Target, a bacterial nucleotidyl transferase of the AbiEii/AbiGii toxin family: MRHPDWEKVVSAAARLQRHFPDAVLVGGTAASLHSGHRFSRDADHVLTDLRERFDEVLADLESVAGWKTARIRPPVLILGSLDGIETGIRQLVRCQPLETVEMSCRGERVVVPSLAETLRIKAVLILKRNALRDHVDFAALASSLGHDGTVEAMSSFDSLYPQENGQSATQQLLAQLANPLPGDLGQEGTRIFRGLAEDLQEWSAVRDRCKSVAVALFDGLSGPETFTESPSGRKAAQETKRSTGDD

Starting binder, a nanobody (VHH): QVQLVESGGGLVQAGGSLRLSCAASGLTVSDYHLGWFRQAPGKEREFVAAINILDVTLYADSVKGRFTISRDNSKNTQYLQMNSLKPEDTAVYYCAASRLGISESPKQWPYWGQGTQVTVSS

Backbone model:
């Protein structure tokens, strides 16, 4: 498998963003721009308002030289390629806008979620699809933030990603990270990723980082006195209601 | 055994320029994420700029457009070019290195220089 050229991926993303200034580059490429831990070939983007302007966005994309539409799912998804780079535009599925930063690579500027926001996005993807690549990316991003930074980043997780029946996304995540079992974990472990950082070459390293983050989140987010906690989650009923005896 | 040594600090008038250098030994800068932080009197150390092993750069909002981080792998050195300096840029500037990625938190950087003073007079 050919190792992708970072310049081509970043250039395609930057070019897309010149046409759609509100688009934010997400996914494995955004994670890799922050942490440098693996290569990702895709230039996936989100828009806050694709649902409202789907036909306009599609028509504009199809007028861009080098764009090829592969598949659409109105009103929330356009898949294709730009300059041979796989590129998707998706509807942002939360109400609040992403916290963003501008990064530069070889003179190309791209807007991505902040380090903290990229961590939160990978956290919700762990819950949604339980994929190995999201665990790898989450572990790398959490290491870049450190435990204190990770706790701070995740303090808003429940408010940003409300779950059905008032379940806590954070408590569900703690359960996943405490015993991580990605659905696509195979005999090859993390060796399926190209350009993977040396410290992530073994699944056990990714697993142990996830467990360490779970401990840090439990300790840091179980702080003093909280009047309201979400009802226990369906998964093993792990939500713990407690009242710190604050005198 | 890792050593980072800053140079290039000094006194400069507002609107002026300085270039800081950070020479490394005991590590190879091409294998590390590199950064600059600063600390004004009575304040916490704050993030200024970083460059990762892929040459991706990130800047604090307060310096964006005025400062440029770079590195020269052949000299095992990183640089901070500071243009359009303002009195609020007055601080001790520290270079840093890490294998863990770019972080705006000083706690995530295990290797530090001893600092160089930059003073911008109005």
């Amino acid at each position: 498998m050919r190792h992708p050229d970072w310049e081509k991926v970043v250039s395609a993303a930057a070019r897309l963003q010149r046409h759609f200034p509100d688009a934010v580059l997400v996914g494995g490429t955004a994670a890799s721009l922050h942490s440098g831990h693996r290569f990702s070939r895709d230039a996936d983007h989100v828009l806050t308002d694709l649902r409202e302007r789907f036909d306009e966005v599609l028509a504009d994309l199809e007028s861009v030289a080098g764009w090829k539409t592969a598949r659409i799912r109105p009103p929330v998804l356009i898949l294709g390629s730009l300059d041979g780079i796989e590129t998707g535009i998706r509807q942002l599925v939360r109400c609040q806008p992403l916290e963003t930063v501008e990064m530069s690579c070889r003179g190309e500027r791209v807007v991505v979620p902040s380090l903290a926001e990229t961590l939160r996005i990978k956290a919700v993807l762990i819950l949604k699809r339980n994929a190995l690549r999201d665990h790898v990316d989450f572990a790398a991003l959490a290491s870049s933030l450190g435990h204190d930074g990770t706790v701070e980043a995740m303090s808003s997780f429940d408010s940003l990603y409300p779950q059905e029946n008032g379940q806590s996304a954070t408590q569900q995540l703690l359960a996943q990270l405490a015993n991580p079992l990605p659905g696509d974990l195979g005999q090859e472990g993390t060796r399926i990723f190209r350009g993977l950082a040396e410290d992530l070459q073994e699944w056990s390293a990714v697993r142990d980082r996830c467990k360490s983050v779970a401990v840090a989140l439990f300790d840091g987010l179980s702080g003093p006195e909280t009047f309201t906690e979400s009802p226990s989650g369906r998964k093993a009923a792990q939500e713990t209601k407690r009242s710190t005896g604050d005198d | 055994q890792v050593q980072l040594v800053e140079s290039g600090g000094g006194l400069v008038q507002a609107g002026g320029s300085l270039r800081l250098s950070c020479a490394a030994s005991g590590l190879t800068v091409s294998d590390y994420h590199l950064g600059w932080f600063r600390q004004a009197p009575g304040k916490e150390r704050e993030f200024v700029a970083a460059i990762n092993i892929l040459d991706v750069t990130l800047y604090a909002d307060s310096v964006k457009g005025r400062f440029t981080i770079s590195r020269d792998n052949s000299k095992n050195t990183q640089y901070l070019q500071m243009n359009s300096l303002k009195p609020e840029d007055t601080a001790v500037y520290y270079c840093a290195a890490s294998r863990l990625g770019i972080s705006e938190s000083p706690k995530q950087w295990p290797y530090w220089g001893q600092g160089t003073q930059v003073t911008v007079s109005s």

Residues are numbered sequentially along each chain, without an antibody numbering scheme. The site on the target includes a helix and loop around L33 to G36, a strand from V101 to C105, and a helix ending near S144 and L145. The binder's CDR2 loop meets the first two, and its CDR3 loop reaches the third. Every structure and every effect on binding here is computed, a judgment drawn from how a structure prediction model rates the interface, and none is measured.

## Design 1: H33G

In this binder, H33G is predicted to reduce binding. H33, in CDR1, only grazes target S35, yet with glycine there the model finds no convincing way to dock the binder. Glycine removes the side chain and loosens the backbone, so the histidine may support the binding surface more than its light contact suggests. H33 stays.

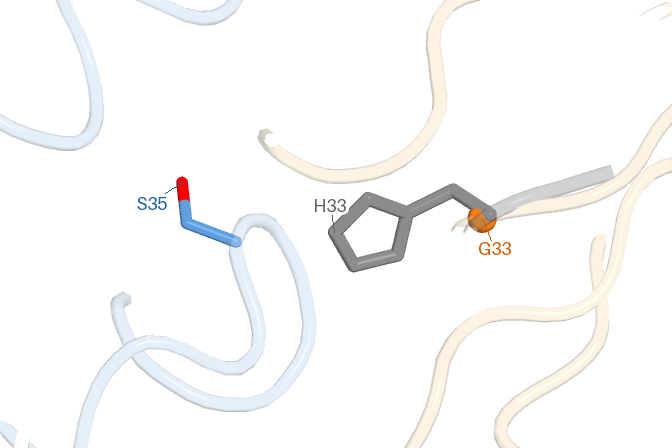
H33G near target S35, with the old side chain in gray, the new residue in orange and target residues in blue. Throughout, dashed lines are the polar contacts of just the one model drawn; the text follows the consensus of the predictions, so the two can differ.

## Design 2: L100W

Given L100W, the model expects diminished binding. L100, in CDR3, hydrogen bonds to target S144 through its backbone, and with tryptophan the binder's placement becomes uncertain. A bigger side chain adds nothing directly to a backbone bond, and the rigid double ring may be hard to accommodate. The swap is dropped.

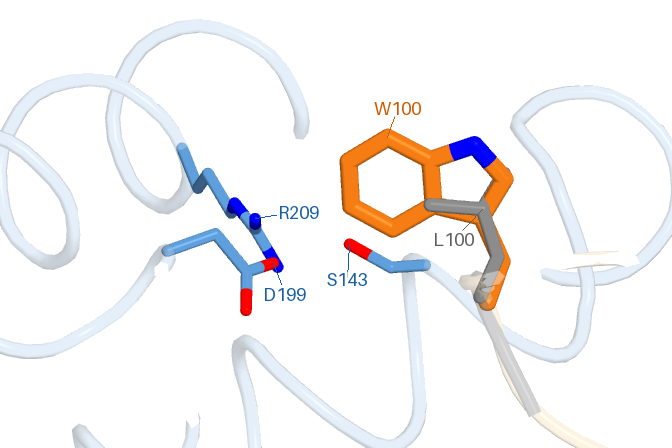
L100W with target S143, D199 and R209.

## Design 3: L58Y + S103R

The L58Y + S103R variant's affinity is estimated to be far lower than that of the best design so far, still the starting binder. L58 in CDR2 brushes target E102 and M103, while S103 in CDR3 hydrogen bonds to the backbone of target S144. The variant has no reliable docked position. Both replacements are larger and either could crowd the interface, but their effects cannot be separated. Neither is kept.

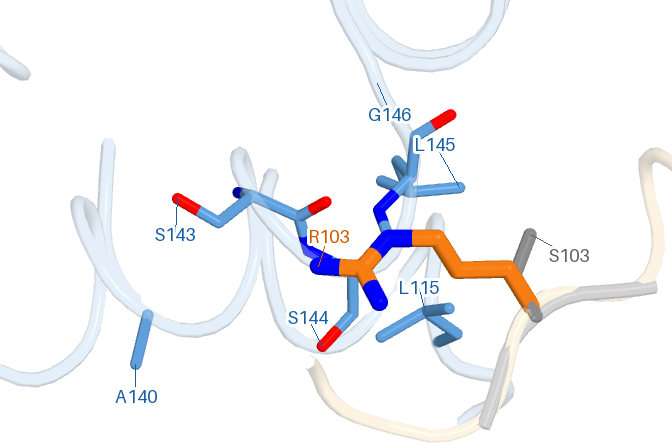
S103R, laid onto the earlier design's pose, with target L115, A140 and S143 to G146.

## Design 4: S30R + R99K

With S30R + R99K, predicted binding goes up. Position 30, in CDR1, has no lasting contact with the target as either serine or arginine. In CDR3, R99 forms a salt bridge with target E198, whereas K99 has no consistent partner. Elsewhere, binder L54 gains contact with target M1.

The contacts do not readily explain the gain, and neither swap can claim it alone. That salt bridge, at least, appears dispensable. Both swaps carry forward into the new best design.

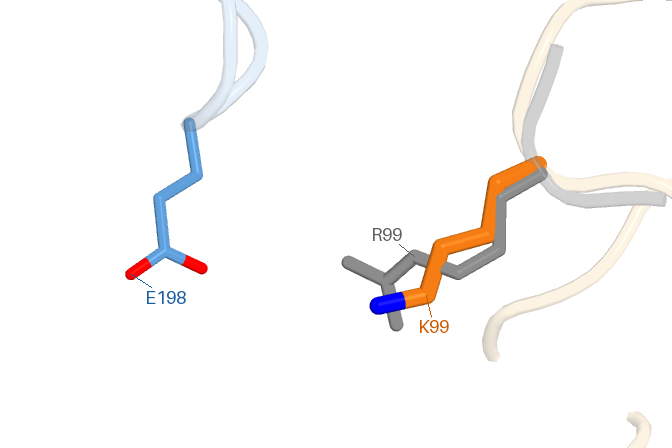
R99K with target E198.

## Design 5: S103E

Relative to the best design so far, S103E makes the nanobody a poorer binder in the prediction. In the current complex, binder S103 lies lightly against target L115 and S144, and with glutamate the model cannot settle on an arrangement. A charge beside a leucine and the carbonyl oxygens at a helix's end is plausibly unwelcome. Serine remains.

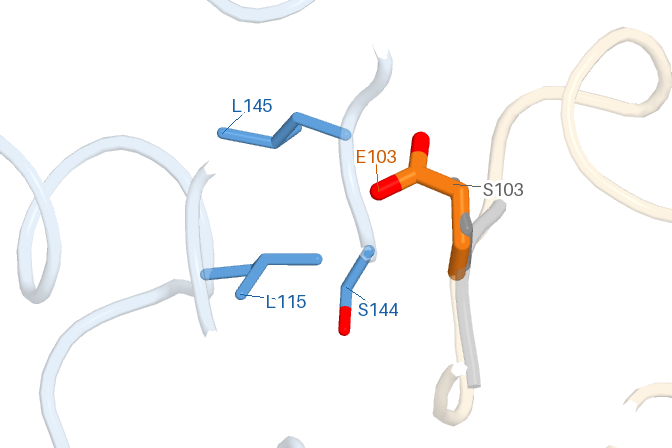
S103E with target L115, S144 and L145.

## Design 6: N52L

In this binder, N52L sharply reduces computed binding. N52, in CDR2, hydrogen bonds to the backbone of target L33, and the leucine variant cannot be placed with confidence. Leucine is about the size of asparagine but has no polar group on its side chain, so the likely cost is a target backbone group left without its partner. N52 is retained.

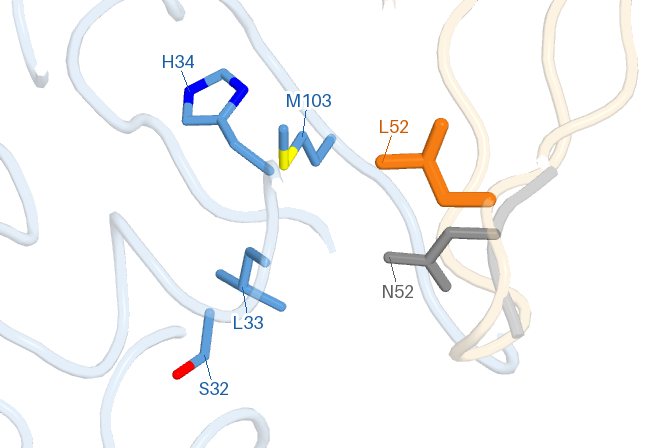
N52L with target S32, L33, H34 and M103.

## Design 7: L58V + L100F

Given L58V + L100F, the model expects weaker binding. Binder L58 rests against target V101, and the shorter valine meets target M103 instead. F100 does what L100 does, lying against target S143 and keeping the backbone hydrogen bond to target S144. The ring brings no new partner and the valine trades one for another, but which causes the loss is unclear. Both are discarded.

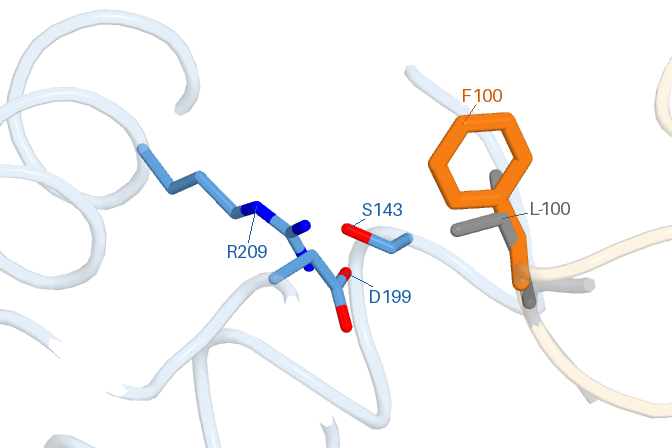
L100F with target S143, D199 and R209.

## Design 8: R30D + I102F

The R30D + I102F variant's affinity is estimated to be far below that of the best design so far. Binder R30 has no stable contact, while I102, in CDR3, skims target H34, M103, L115 and S144. After the swaps, no trustworthy complex emerges. With neighbors from several parts of the site, position 102 may lack room for a ring, though the charge reversal at 30 could also matter. Neither swap is kept.

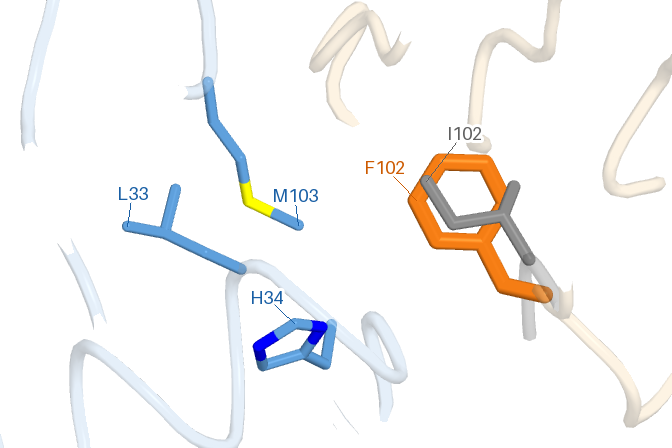
I102F with target L33, H34 and M103.

## Design 9: T57W

With T57W, predicted binding goes down steeply. T57, in CDR2, pairs backbone to backbone with target S104, and its side chain also hydrogen bonds to that residue's backbone. With tryptophan, the docking is unresolved. The swap removes the hydroxyl and puts a bulky ring where the two chains come close, and either change could disrupt the pairing. Threonine stays.

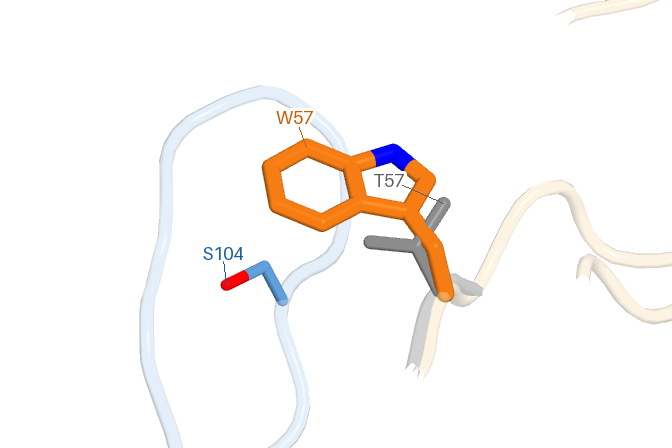
T57W with target S104.

## Design 10: Q108H

Relative to the best design so far, Q108H is predicted to make a much poorer binder. Q108, in CDR3, lies against target L145 and hydrogen bonds to the backbone of target L145 and G146. The histidine variant gives no dependable binding geometry. Histidine can form hydrogen bonds too, but its stiff ring probably cannot reproduce the reach and angle of glutamine's amide. Q108 is retained.

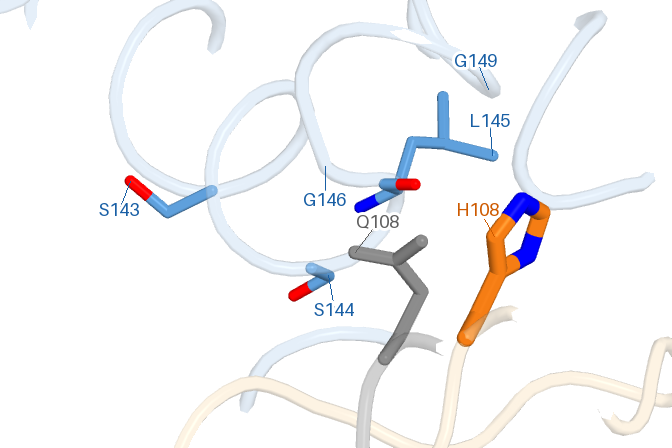
Q108H with target S143 to G146 and G149.

## Design 11: L54F

In this binder, L54F boosts predicted binding. L54, in CDR2, nestles against target M1, W6 and G36. Phenylalanine gives up M1 but keeps W6 and G36, and binder H33 gains a hydrogen bond to the backbone of target S35.

A flat ring plausibly suits this patch, where tryptophan offers an aromatic surface and glycine leaves the backbone exposed. The new bond from H33 suggests that neighboring residues also settle differently. L54F joins S30R + R99K in the best design so far.

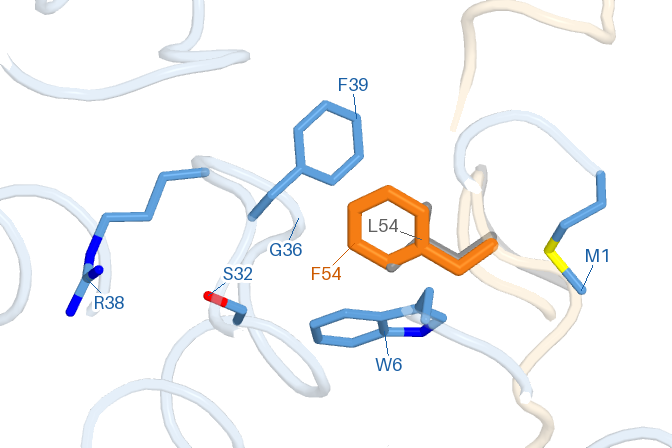
L54F with target M1, W6, S32, G36, R38 and F39.

## Design 12: L100K

Given L100K, the model expects greatly diminished binding. Binder K100 keeps the same backbone hydrogen bond to target S144 as leucine, so the contacts do not account for the drop. An intact hydrogen bond is evidently no guarantee of a favorable prediction. Leucine stays for the next design.

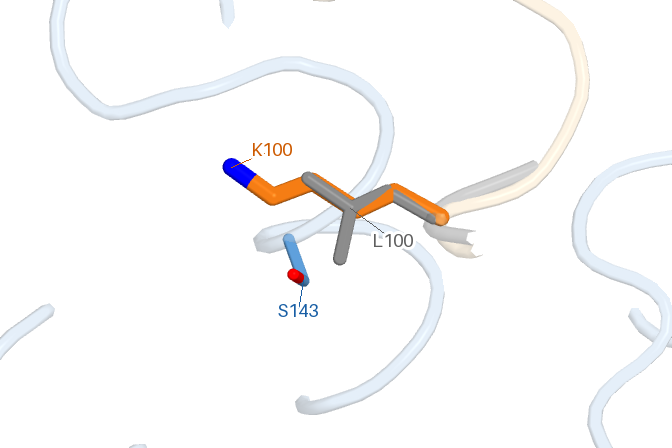
L100K with target S143.

## Design 13: T57W

The T57W variant's affinity, now in a binder carrying F54, is estimated to be far lower than that of the best design so far. T57 still holds the backbone of target S104 through both its main chain and its hydroxyl, and tryptophan again leaves the complex ill defined. The change at nearby position 54 does not seem to make room for it. The swap is dropped again.

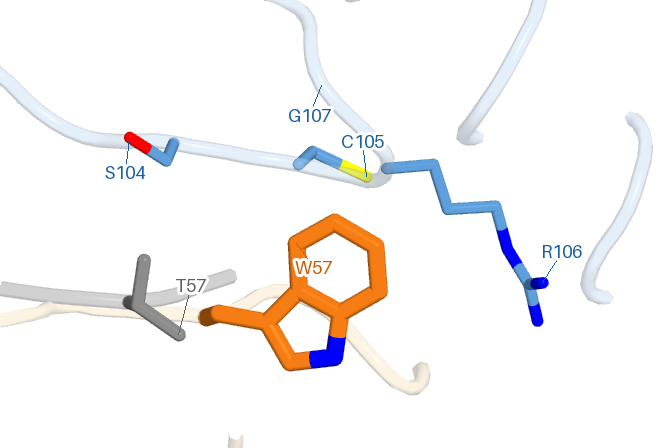
T57W with target S104, C105, R106 and G107.

## Design 14: S103N

With S103N, predicted binding goes up. Binder S103 here hydrogen bonds to the backbone of target S144. Asparagine keeps that bond and also fits against target L115. It offers a little more bulk while staying neutral and polar, which may explain why it fares better than glutamate, or than arginine in its paired design. S103N carries forward.

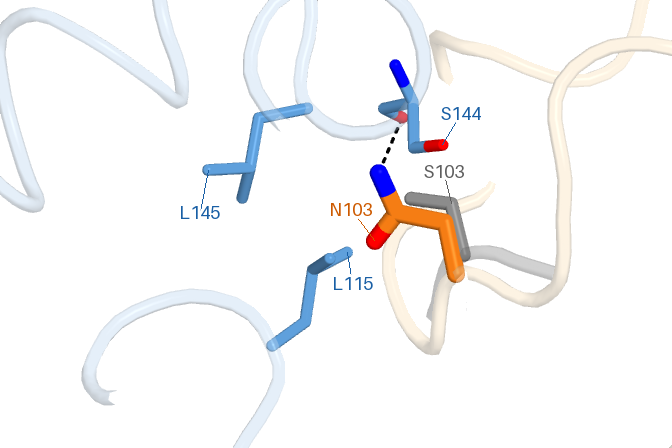
S103N with target L115, S144 and L145.

## Design 15: T57S + L100K

Relative to the best design so far, T57S + L100K makes a better binder in the prediction. Serine lacks threonine's methyl group but keeps its hydroxyl, preserving the backbone pairing and the side-chain hydrogen bond with target S104. K100 preserves the backbone bond to target S144. Elsewhere, binder I53 now meets target G36, and binder I102 settles against target H34.

The new contacts suggest a subtly different fit. L100K alone was strongly unfavorable in design 12, but this binder differs from that one by both S57 and N103, and T57S is never tested alone. The gain therefore belongs to the pair in this context, and both swaps are kept.

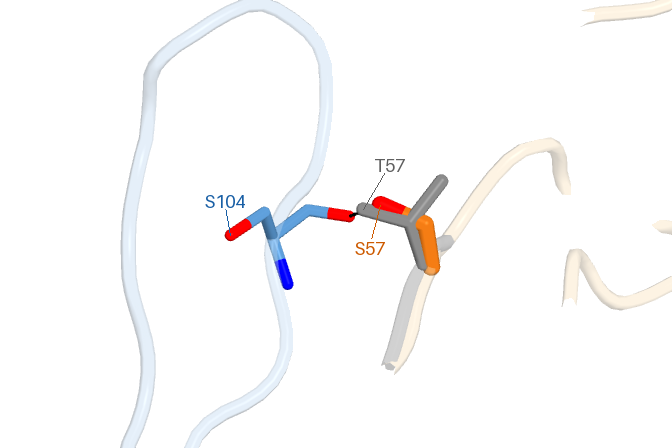
T57S with target S104.

## What the target wants

The best design overall carries S30R + L54F + T57S + R99K + L100K + S103N. It is predicted to bind far better than the starting nanobody, with a confidently modelled interface.

Final binder: QVQLVESGGGLVQAGGSLRLSCAASGLTVRDYHLGWFRQAPGKEREFVAAINIFDVSLYADSVKGRFTISRDNSKNTQYLQMNSLKPEDTAVYYCAASKKGINESPKQWPYWGQGTQVTVSS

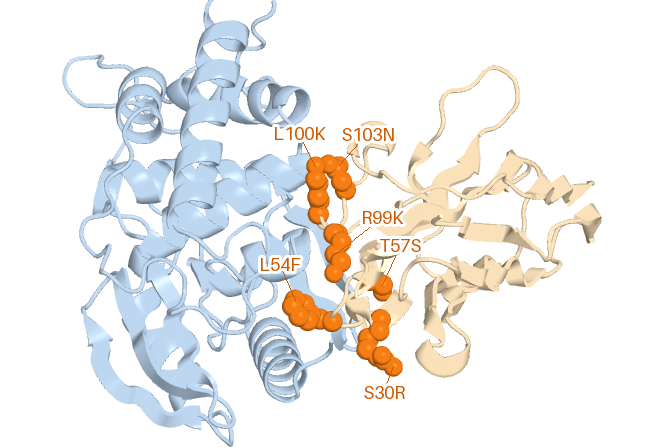
The whole final complex, with the target in pale blue, the binder in pale orange and side chains that differ from the start as orange spheres.

The predictions favor a binder that satisfies the target's exposed backbone with well-placed polar groups. Binder H33 reaches target S35, N52 reaches L33, a small hydroxyl residue at 57 pairs with S104, N103 reaches S144, and Q108 reaches L145. The binder's main chain adds bonds from position 100 to target S144 and from I102 to target H34.

Around these bonds, the predictions favor an aromatic ring at binder position 54, set against target W6, S32, G36 and F39. Aliphatic residues fill in beside it: binder I53 on target G36, V56 on L33, M103 and C105, and L58 on V101. The final model also has salt bridges from binder D55 to target R2 and from framework K64 to target E102, although no swap tests them.

The predictions disfavor glycine at binder position 33, losing the amide at 52 or 108, tryptophan at 57 or 100, and glutamate at 103. Rings at 58 and 102 and arginine at 103 are suspect, but appear only in paired swaps. Lysine at 100 is favored only in the company of S57 and N103, so it is best judged together with the rest of the sequence.